Minibinder design against the transcriptional regulator AcuR

The binder covers a mostly helical patch of the transcriptional regulator AcuR, where neighboring tyrosines and a glycine offer a surface for packing, bordered by a lysine, an aspartate and an arginine. All structures and effects on binding described here come from computational prediction, and none from laboratory measurement.

Target sequence: MGDREKTREALLEVGRRVFLEKGYSGAGLDAVLKAAGVPKGSFYYYFGSKEDFGLAVVDSFVEESDRALEAALEDRAIEPLVRLRRYFEAAAERFEGDRCRSGCLVGKLSQELAEQSETFRRRLSEAFDAWTVRVASCLEEARGLGELPAELDARALAELLTDGWQGSLLRAKTLQSPRPLRIFIDVMFRTVLRGPG

Starting binder, 91 residues: MDKKILRENIAKLEVLLKELEKVPILDMSNDEQNEFYRQMFGAVREVEAVMDDEEDLERYSVYVDKVAKDEENLEKNLKEMIDFLKEVDAR

The binder's second helix lies across the target's Lys40, Gly41, Tyr44 and Tyr45, with one end reaching the target's Asp30. Its third helix meets the target's Arg4, Ser42 and Tyr45. Each trial mutates the best design so far, called the parent sequence.

Trial 1 puts aspartate in place of the binder's Gln33. The variant's predicted affinity comes out behind the parent's. Glutamine hydrogen-bonds to the target's Lys40, whereas the shorter aspartate makes no steady contact, despite its complementary charge. The binder's Met28 and Glu71 now touch that lysine, but its Asn34 no longer does, and its Asn30 loses hydrogen bonds to the target's Asp30 and Lys40. The starting design remains the parent.

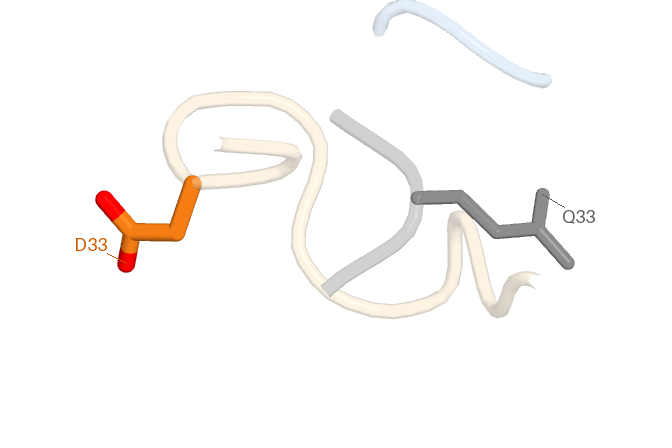
Aspartate in place of Gln33, with the old binder laid onto the new pose, the old side chain gray and the new one orange; target residues, blue in these close-ups, are too distant to be drawn. Throughout, dashed lines are the polar contacts of just the one model drawn; a bond that most other predictions lack is treated as absent in the text.

Trial 2 puts serine in place of the binder's Asn30 and aspartate in place of its Asn34. Engagement with the target likely intensifies. Serine keeps the hydrogen bonds to the target's Asp30 and Lys40 and adds one from its own backbone to the lysine. Aspartate rests against the target's Lys40 and Tyr44 as asparagine does, but also forms a salt bridge with the former and a hydrogen bond with the latter. Adding charge without bulk plausibly suits this spot, though neither mutation is tested alone. Both carry forward in the new parent sequence.

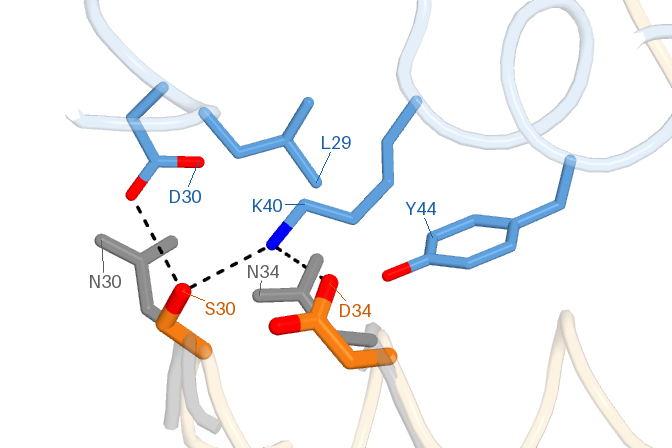
Aspartate in place of Asn34 and serine in place of Asn30, with the target's Leu29, Asp30, Lys40 and Tyr44.

Trial 3 puts serine in place of the binder's Asp34 and aspartate in place of its Glu71. The variant is predicted to bind less strongly than the parent. Serine still touches the target's Tyr44 but gives up the hydrogen bond to it and the salt bridge to the target's Lys40. In a binder loop, Glu71 only grazes the target's Pro39, Lys40 and Gly41, and its replacement has no lasting contact. The loss at position 34 seems the likelier cause, but the two are not separated.

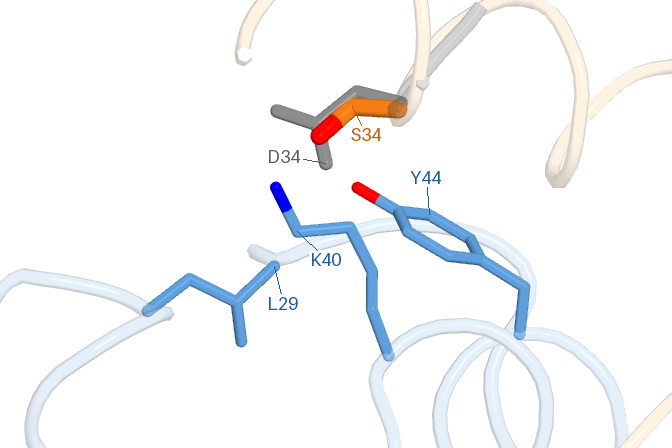
Serine in place of Asp34, with the target's Leu29, Lys40 and Tyr44.

Trial 4 examines tryptophan in place of the binder's Gln33. Predicted binding is greatly diminished. In this parent the glutamine just brushes the target's Lys40, yet with tryptophan the binder cannot be placed reliably. The large ring may crowd the interface, although there are no dependable contacts to confirm it.

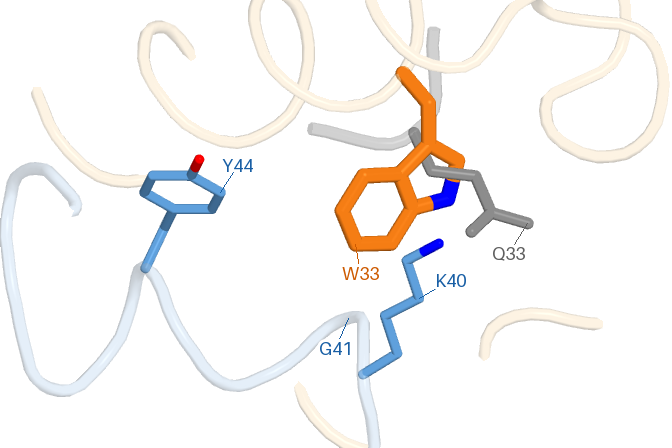
Tryptophan in place of Gln33, with the target's Lys40, Gly41 and Tyr44.

Trial 5 puts glutamate in place of the binder's Asp34. Its computed affinity falls behind the parent's. The salt bridge to the target's Lys40 and the packing survive, but the hydrogen bond to the target's Tyr44 does not. The binder's Ser30 also loses its bond to the target's Asp30 and its backbone bond to Lys40, and the binder's Arg45 releases the backbone of the target's Tyr45. Charge alone appears insufficient, since one extra methylene unsettles the surrounding hydrogen bonds.

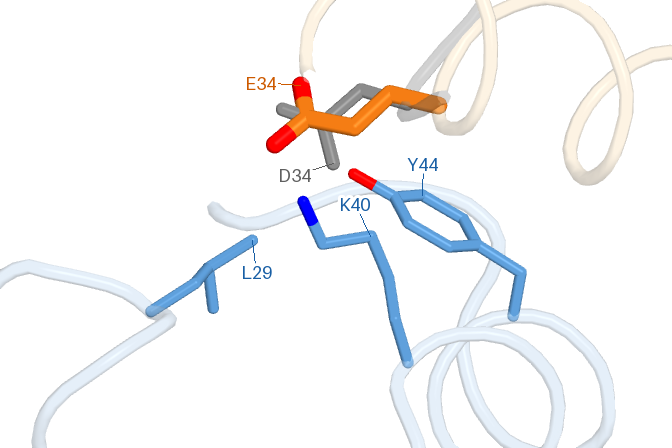
Glutamate in place of Asp34, with the target's Leu29, Lys40 and Tyr44.

Trial 6 puts threonine in place of the binder's Asp34 and arginine in place of its Glu48. Engagement likely fades sharply. Threonine retains only packing against the target's Tyr44, without the hydrogen bond or the salt bridge to the target's Lys40. Arginine loses the glutamate's faint contact with the target's Tyr45. Threonine is uncharged and branches near the backbone, which helices tend to disfavor, but either mutation could contribute.

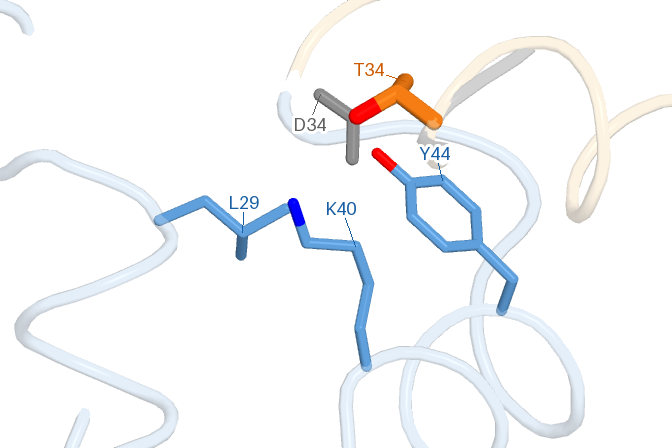
Threonine in place of Asp34, with the target's Leu29, Lys40 and Tyr44.

Trial 7 puts leucine in place of the binder's Tyr37 and arginine in place of its Glu71. The variant is expected to bind far less strongly than the parent. The tyrosine lies over the target's Lys40, Gly41 and Tyr44, and the variant has no trustworthy bound arrangement. Leucine may cover that surface poorly, and arginine may bring positive charge near the target's lysine. This trial cannot tell those explanations apart.

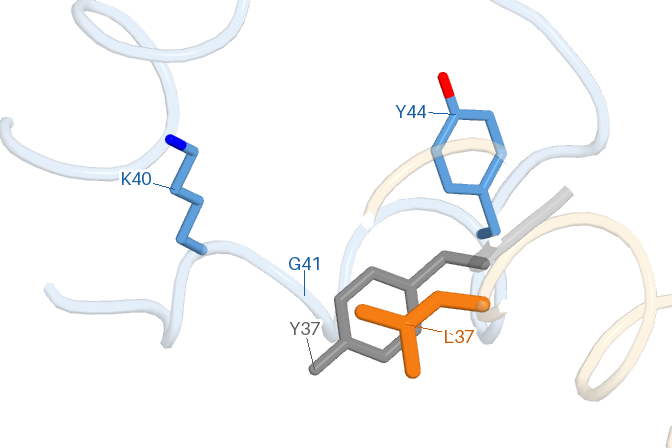
Leucine in place of Tyr37, with the target's Lys40, Gly41 and Tyr44.

Trial 8 examines glycine in place of the binder's Asp34 together with glutamine in place of its Val44. Modelled binding is much diminished, and the binder's placement becomes uncertain. Glycine removes the side chain that links the target's Lys40 and Tyr44, and it tends to loosen a helix. The valine has no steady target contact to lose, though replacing it could affect the binder's own fold.

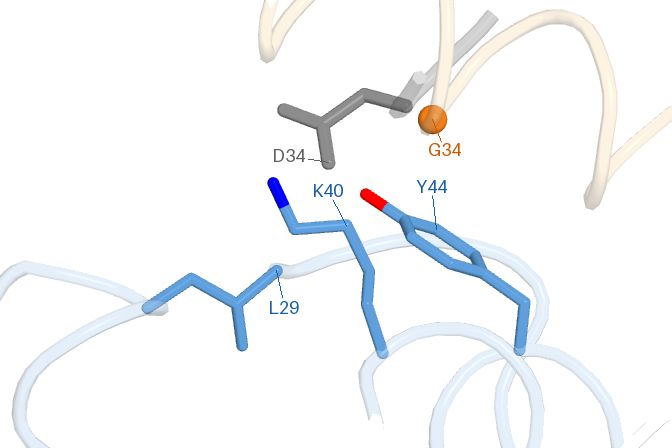
Glycine in place of Asp34, with the target's Leu29, Lys40 and Tyr44.

Trial 9 puts arginine in place of the binder's Tyr37. Predicted affinity comes out far behind the parent's. The ring's packing on the target's Lys40, Gly41 and Tyr44 gives way to a complex that cannot be modelled with confidence. As the only mutation, this shows that position 37 matters. Glycine leaves the target's backbone exposed for a flat ring to rest on, and a flexible cation beside a lysine is probably a poor substitute.

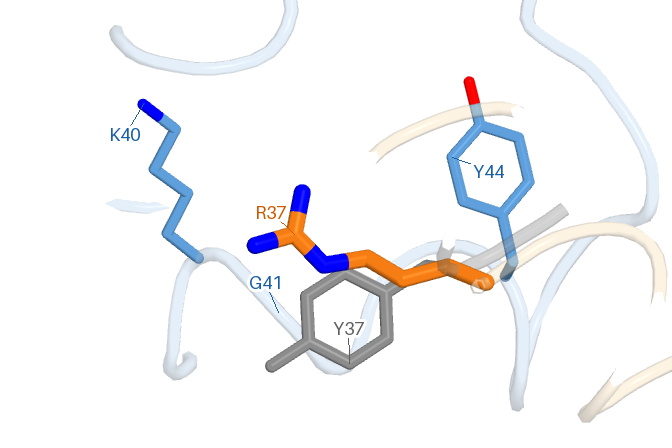
Arginine in place of Tyr37, with the target's Lys40, Gly41 and Tyr44.

Trial 10 puts methionine in place of the binder's Phe41. Engagement with the target likely strengthens. Both side chains pack against the target's Gly41, Tyr44 and Tyr45, so the visible gain lies nearby: the binder's Arg45 and Glu48 now pack against the target's Tyr45, and the glutamate hydrogen-bonds to it. A slimmer, flexible hydrophobic chain may let the helix settle closer than a rigid ring allows. Methionine carries forward in the new parent sequence.

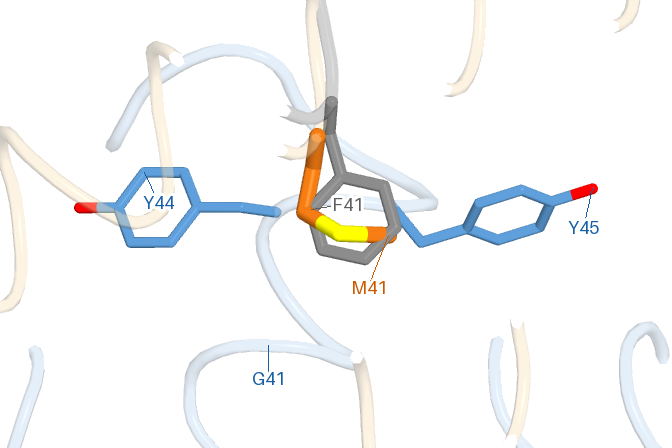
Methionine in place of Phe41, with the target's Gly41, Tyr44 and Tyr45.

Trial 11 puts serine in place of the binder's Asp34 and aspartate in place of its Glu48. The variant is modelled as binding less strongly than the parent. Serine avoids the aspartate's close approach to the like-charged Asp30 of the target, but trades the salt bridge with the target's Lys40 for a hydrogen bond and no longer bonds to the target's Tyr44. In this parent, Glu48 also forms a salt bridge with the target's Arg4. The shorter aspartate loses that and the packing on the target's Tyr45, keeping only the hydrogen bond to that tyrosine. The binder's Val44 gains contact with the same tyrosine, while its Ser61 loses a hydrogen bond to the target's Arg4. Either lost salt bridge could matter.

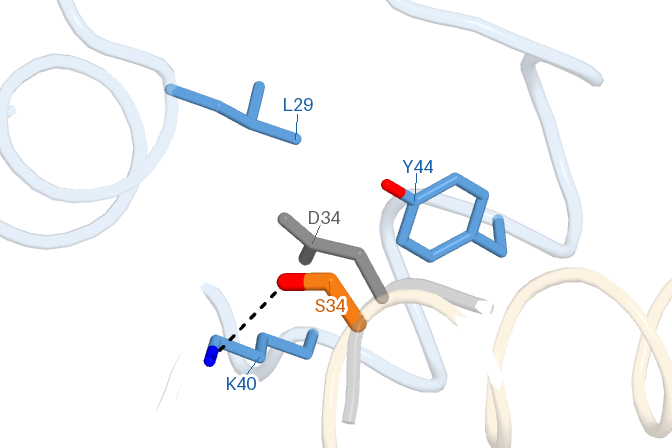
Serine in place of Asp34, with the target's Leu29, Lys40 and Tyr44.

Trial 12 examines valine in place of the binder's Asp34. Predicted binding drops steeply. Valine packs against the target's Lys40 and Tyr44 but can make neither a salt bridge nor a side-chain hydrogen bond. The binder's Ser30 also loses its bonds to that lysine, and its Arg45 loses the bond to the backbone of the target's Tyr45. Nonpolar packing seems unable to replace the polar interactions here.

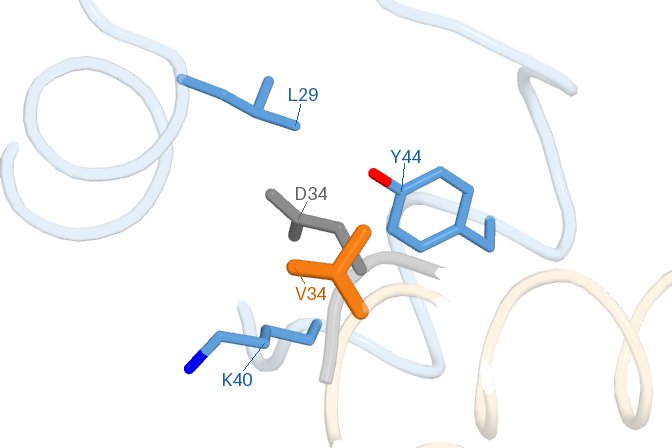
Valine in place of Asp34, with the target's Leu29, Lys40 and Tyr44.

Trial 13 puts lysine in place of the binder's Gln33 and methionine in place of its Arg38. Computed affinity comes out about even with the parent's. Glutamine hydrogen-bonds to the target's Lys40 in this parent, while the new lysine scarcely reaches it. Methionine keeps arginine's packing on the target's Tyr44 but not its hydrogen bond to the backbone of the target's Gly48. The binder's Arg45 also loses its bond to the backbone of the target's Tyr45. These bonds appear dispensable, unless the mutations offset each other. The parent is kept.

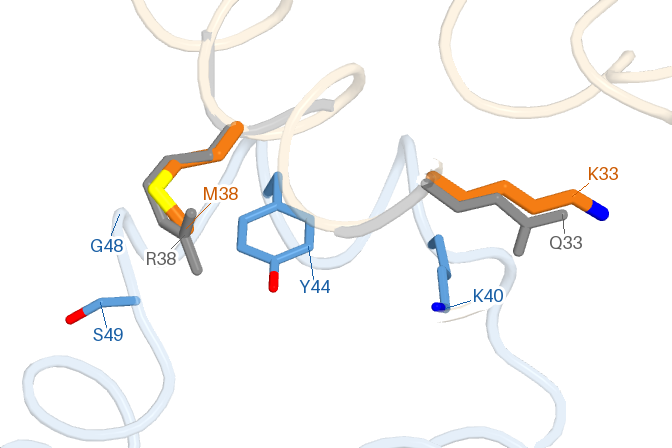
Methionine in place of Arg38 and lysine in place of Gln33, with the target's Lys40, Tyr44, Gly48 and Ser49.

Trial 14 puts glutamine in place of the binder's Arg38. Engagement likely remains steady. Glutamine preserves the packing on the target's Tyr44 and the hydrogen bond to the backbone of the target's Gly48, and it also rests against that glycine. Positive charge seems unnecessary here, and the parent is unchanged.

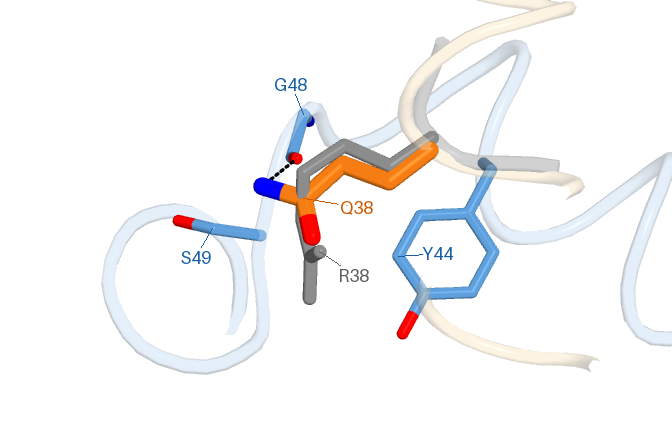
Glutamine in place of Arg38, with the target's Tyr44, Gly48 and Ser49.

Trial 15 puts glutamine in place of the binder's Lys12. The variant is predicted to bind about as strongly as the parent. This position is in the first helix, and neither side chain makes lasting contact with the target. The mutation is not carried forward.

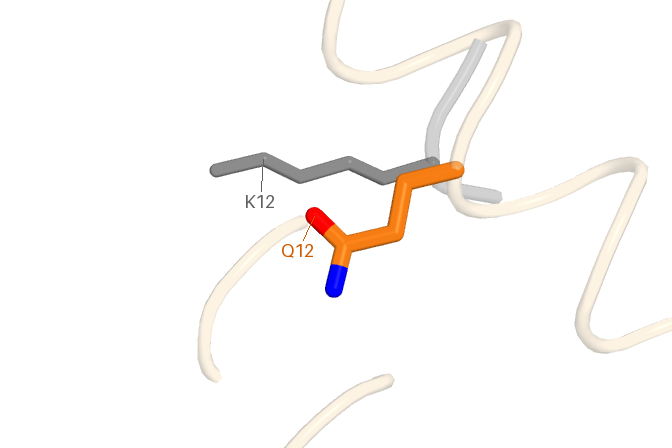
Glutamine in place of Lys12, with no target residue near enough to be drawn.

Trial 16 examines tyrosine in place of the binder's Arg38 together with glutamine in place of its Met41. Predicted binding is diminished. The new tyrosine packs against the target's Tyr44 and Gly48 but drops the hydrogen bond to the latter's backbone. Glutamine still touches the target's Tyr44 and Tyr45, and exchanges packing on the target's Gly41 for a hydrogen bond to its backbone. The binder's Gln33 and Ser61 lose hydrogen bonds to the target's Lys40 and Arg4, respectively, and its Glu48 stops packing on the target's Tyr45. A polar amide may suit this aromatic patch less well than methionine, though the new tyrosine could share the cost.

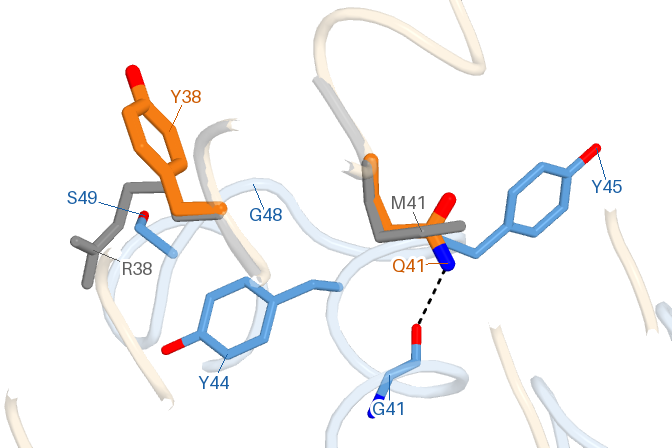
Glutamine in place of Met41 and tyrosine in place of Arg38, with the target's Gly41, Tyr44, Tyr45, Gly48 and Ser49.

Trial 17 puts tryptophan in place of the binder's Tyr37 and isoleucine in place of its Met41. Modelled affinity ends up far behind the parent's. Tryptophan covers the target's Lys40, Gly41 and Tyr44 as tyrosine does, while isoleucine keeps contact with the target's Tyr44 and Tyr45 but misses its Gly41. The binder's Gln33 and the backbone of its Ser30 lose hydrogen bonds to the target's Lys40, and its Arg45 stops packing on the target's Tyr45. A larger ring and a branched neighbor may shift the helix, but their separate effects are unknown.

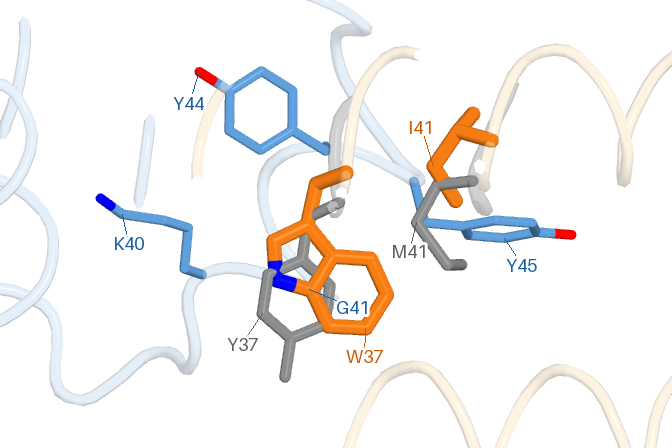
Tryptophan in place of Tyr37 and isoleucine in place of Met41, with the target's Lys40, Gly41, Tyr44 and Tyr45.

The best design overall comes from trial 10, with serine in place of the binder's Asn30, aspartate in place of Asn34 and methionine in place of Phe41. It is predicted to bind far better than the starting design, and its interface is modelled with confidence.

Final sequence: MDKKILRENIAKLEVLLKELEKVPILDMSSDEQDEFYRQMMGAVREVEAVMDDEEDLERYSVYVDKVAKDEENLEKNLKEMIDFLKEVDAR

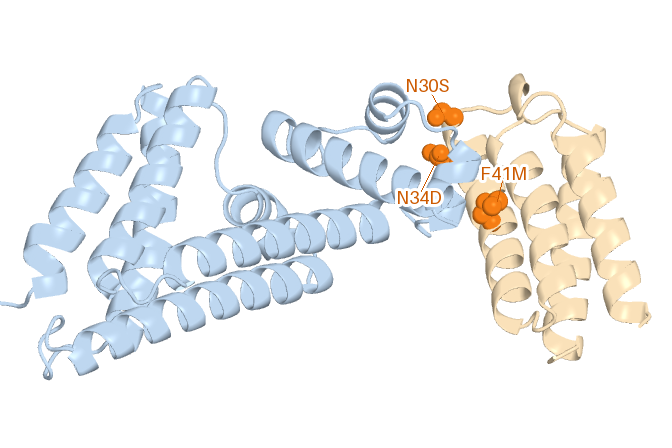
The whole final complex, with the target pale blue, the binder pale orange and the side chains that differ from the start as orange spheres.

The predictions favor a binder whose second helix combines close packing with well-placed polar groups. At binder position 34 they favor aspartate, which reaches both the target's Lys40 and Tyr44, supported by serine at 30 bonding to the target's Asp30 and Lys40. At binder position 37 they favor tyrosine lying over the target's Gly41, and at 41 a flexible, unbranched methionine against the target's Tyr44 and Tyr45. Glutamate at binder position 48 has the length to join the target's Tyr45 and Arg4, although it is never varied alone. The binder's Arg45, Ser61, Val64, Asp65 and Ala68 complete the interface but are untested, while its positions 12 and 38 accept glutamine with little predicted change.

The predictions argue against longer or nonpolar replacements for the binder's Asp34, arginine at its position 37, and aspartate or tryptophan at its position 33. Paired mutations also caution, less directly, against serine, threonine or glycine at binder position 34, leucine or tryptophan at 37, and glutamine or isoleucine at 41.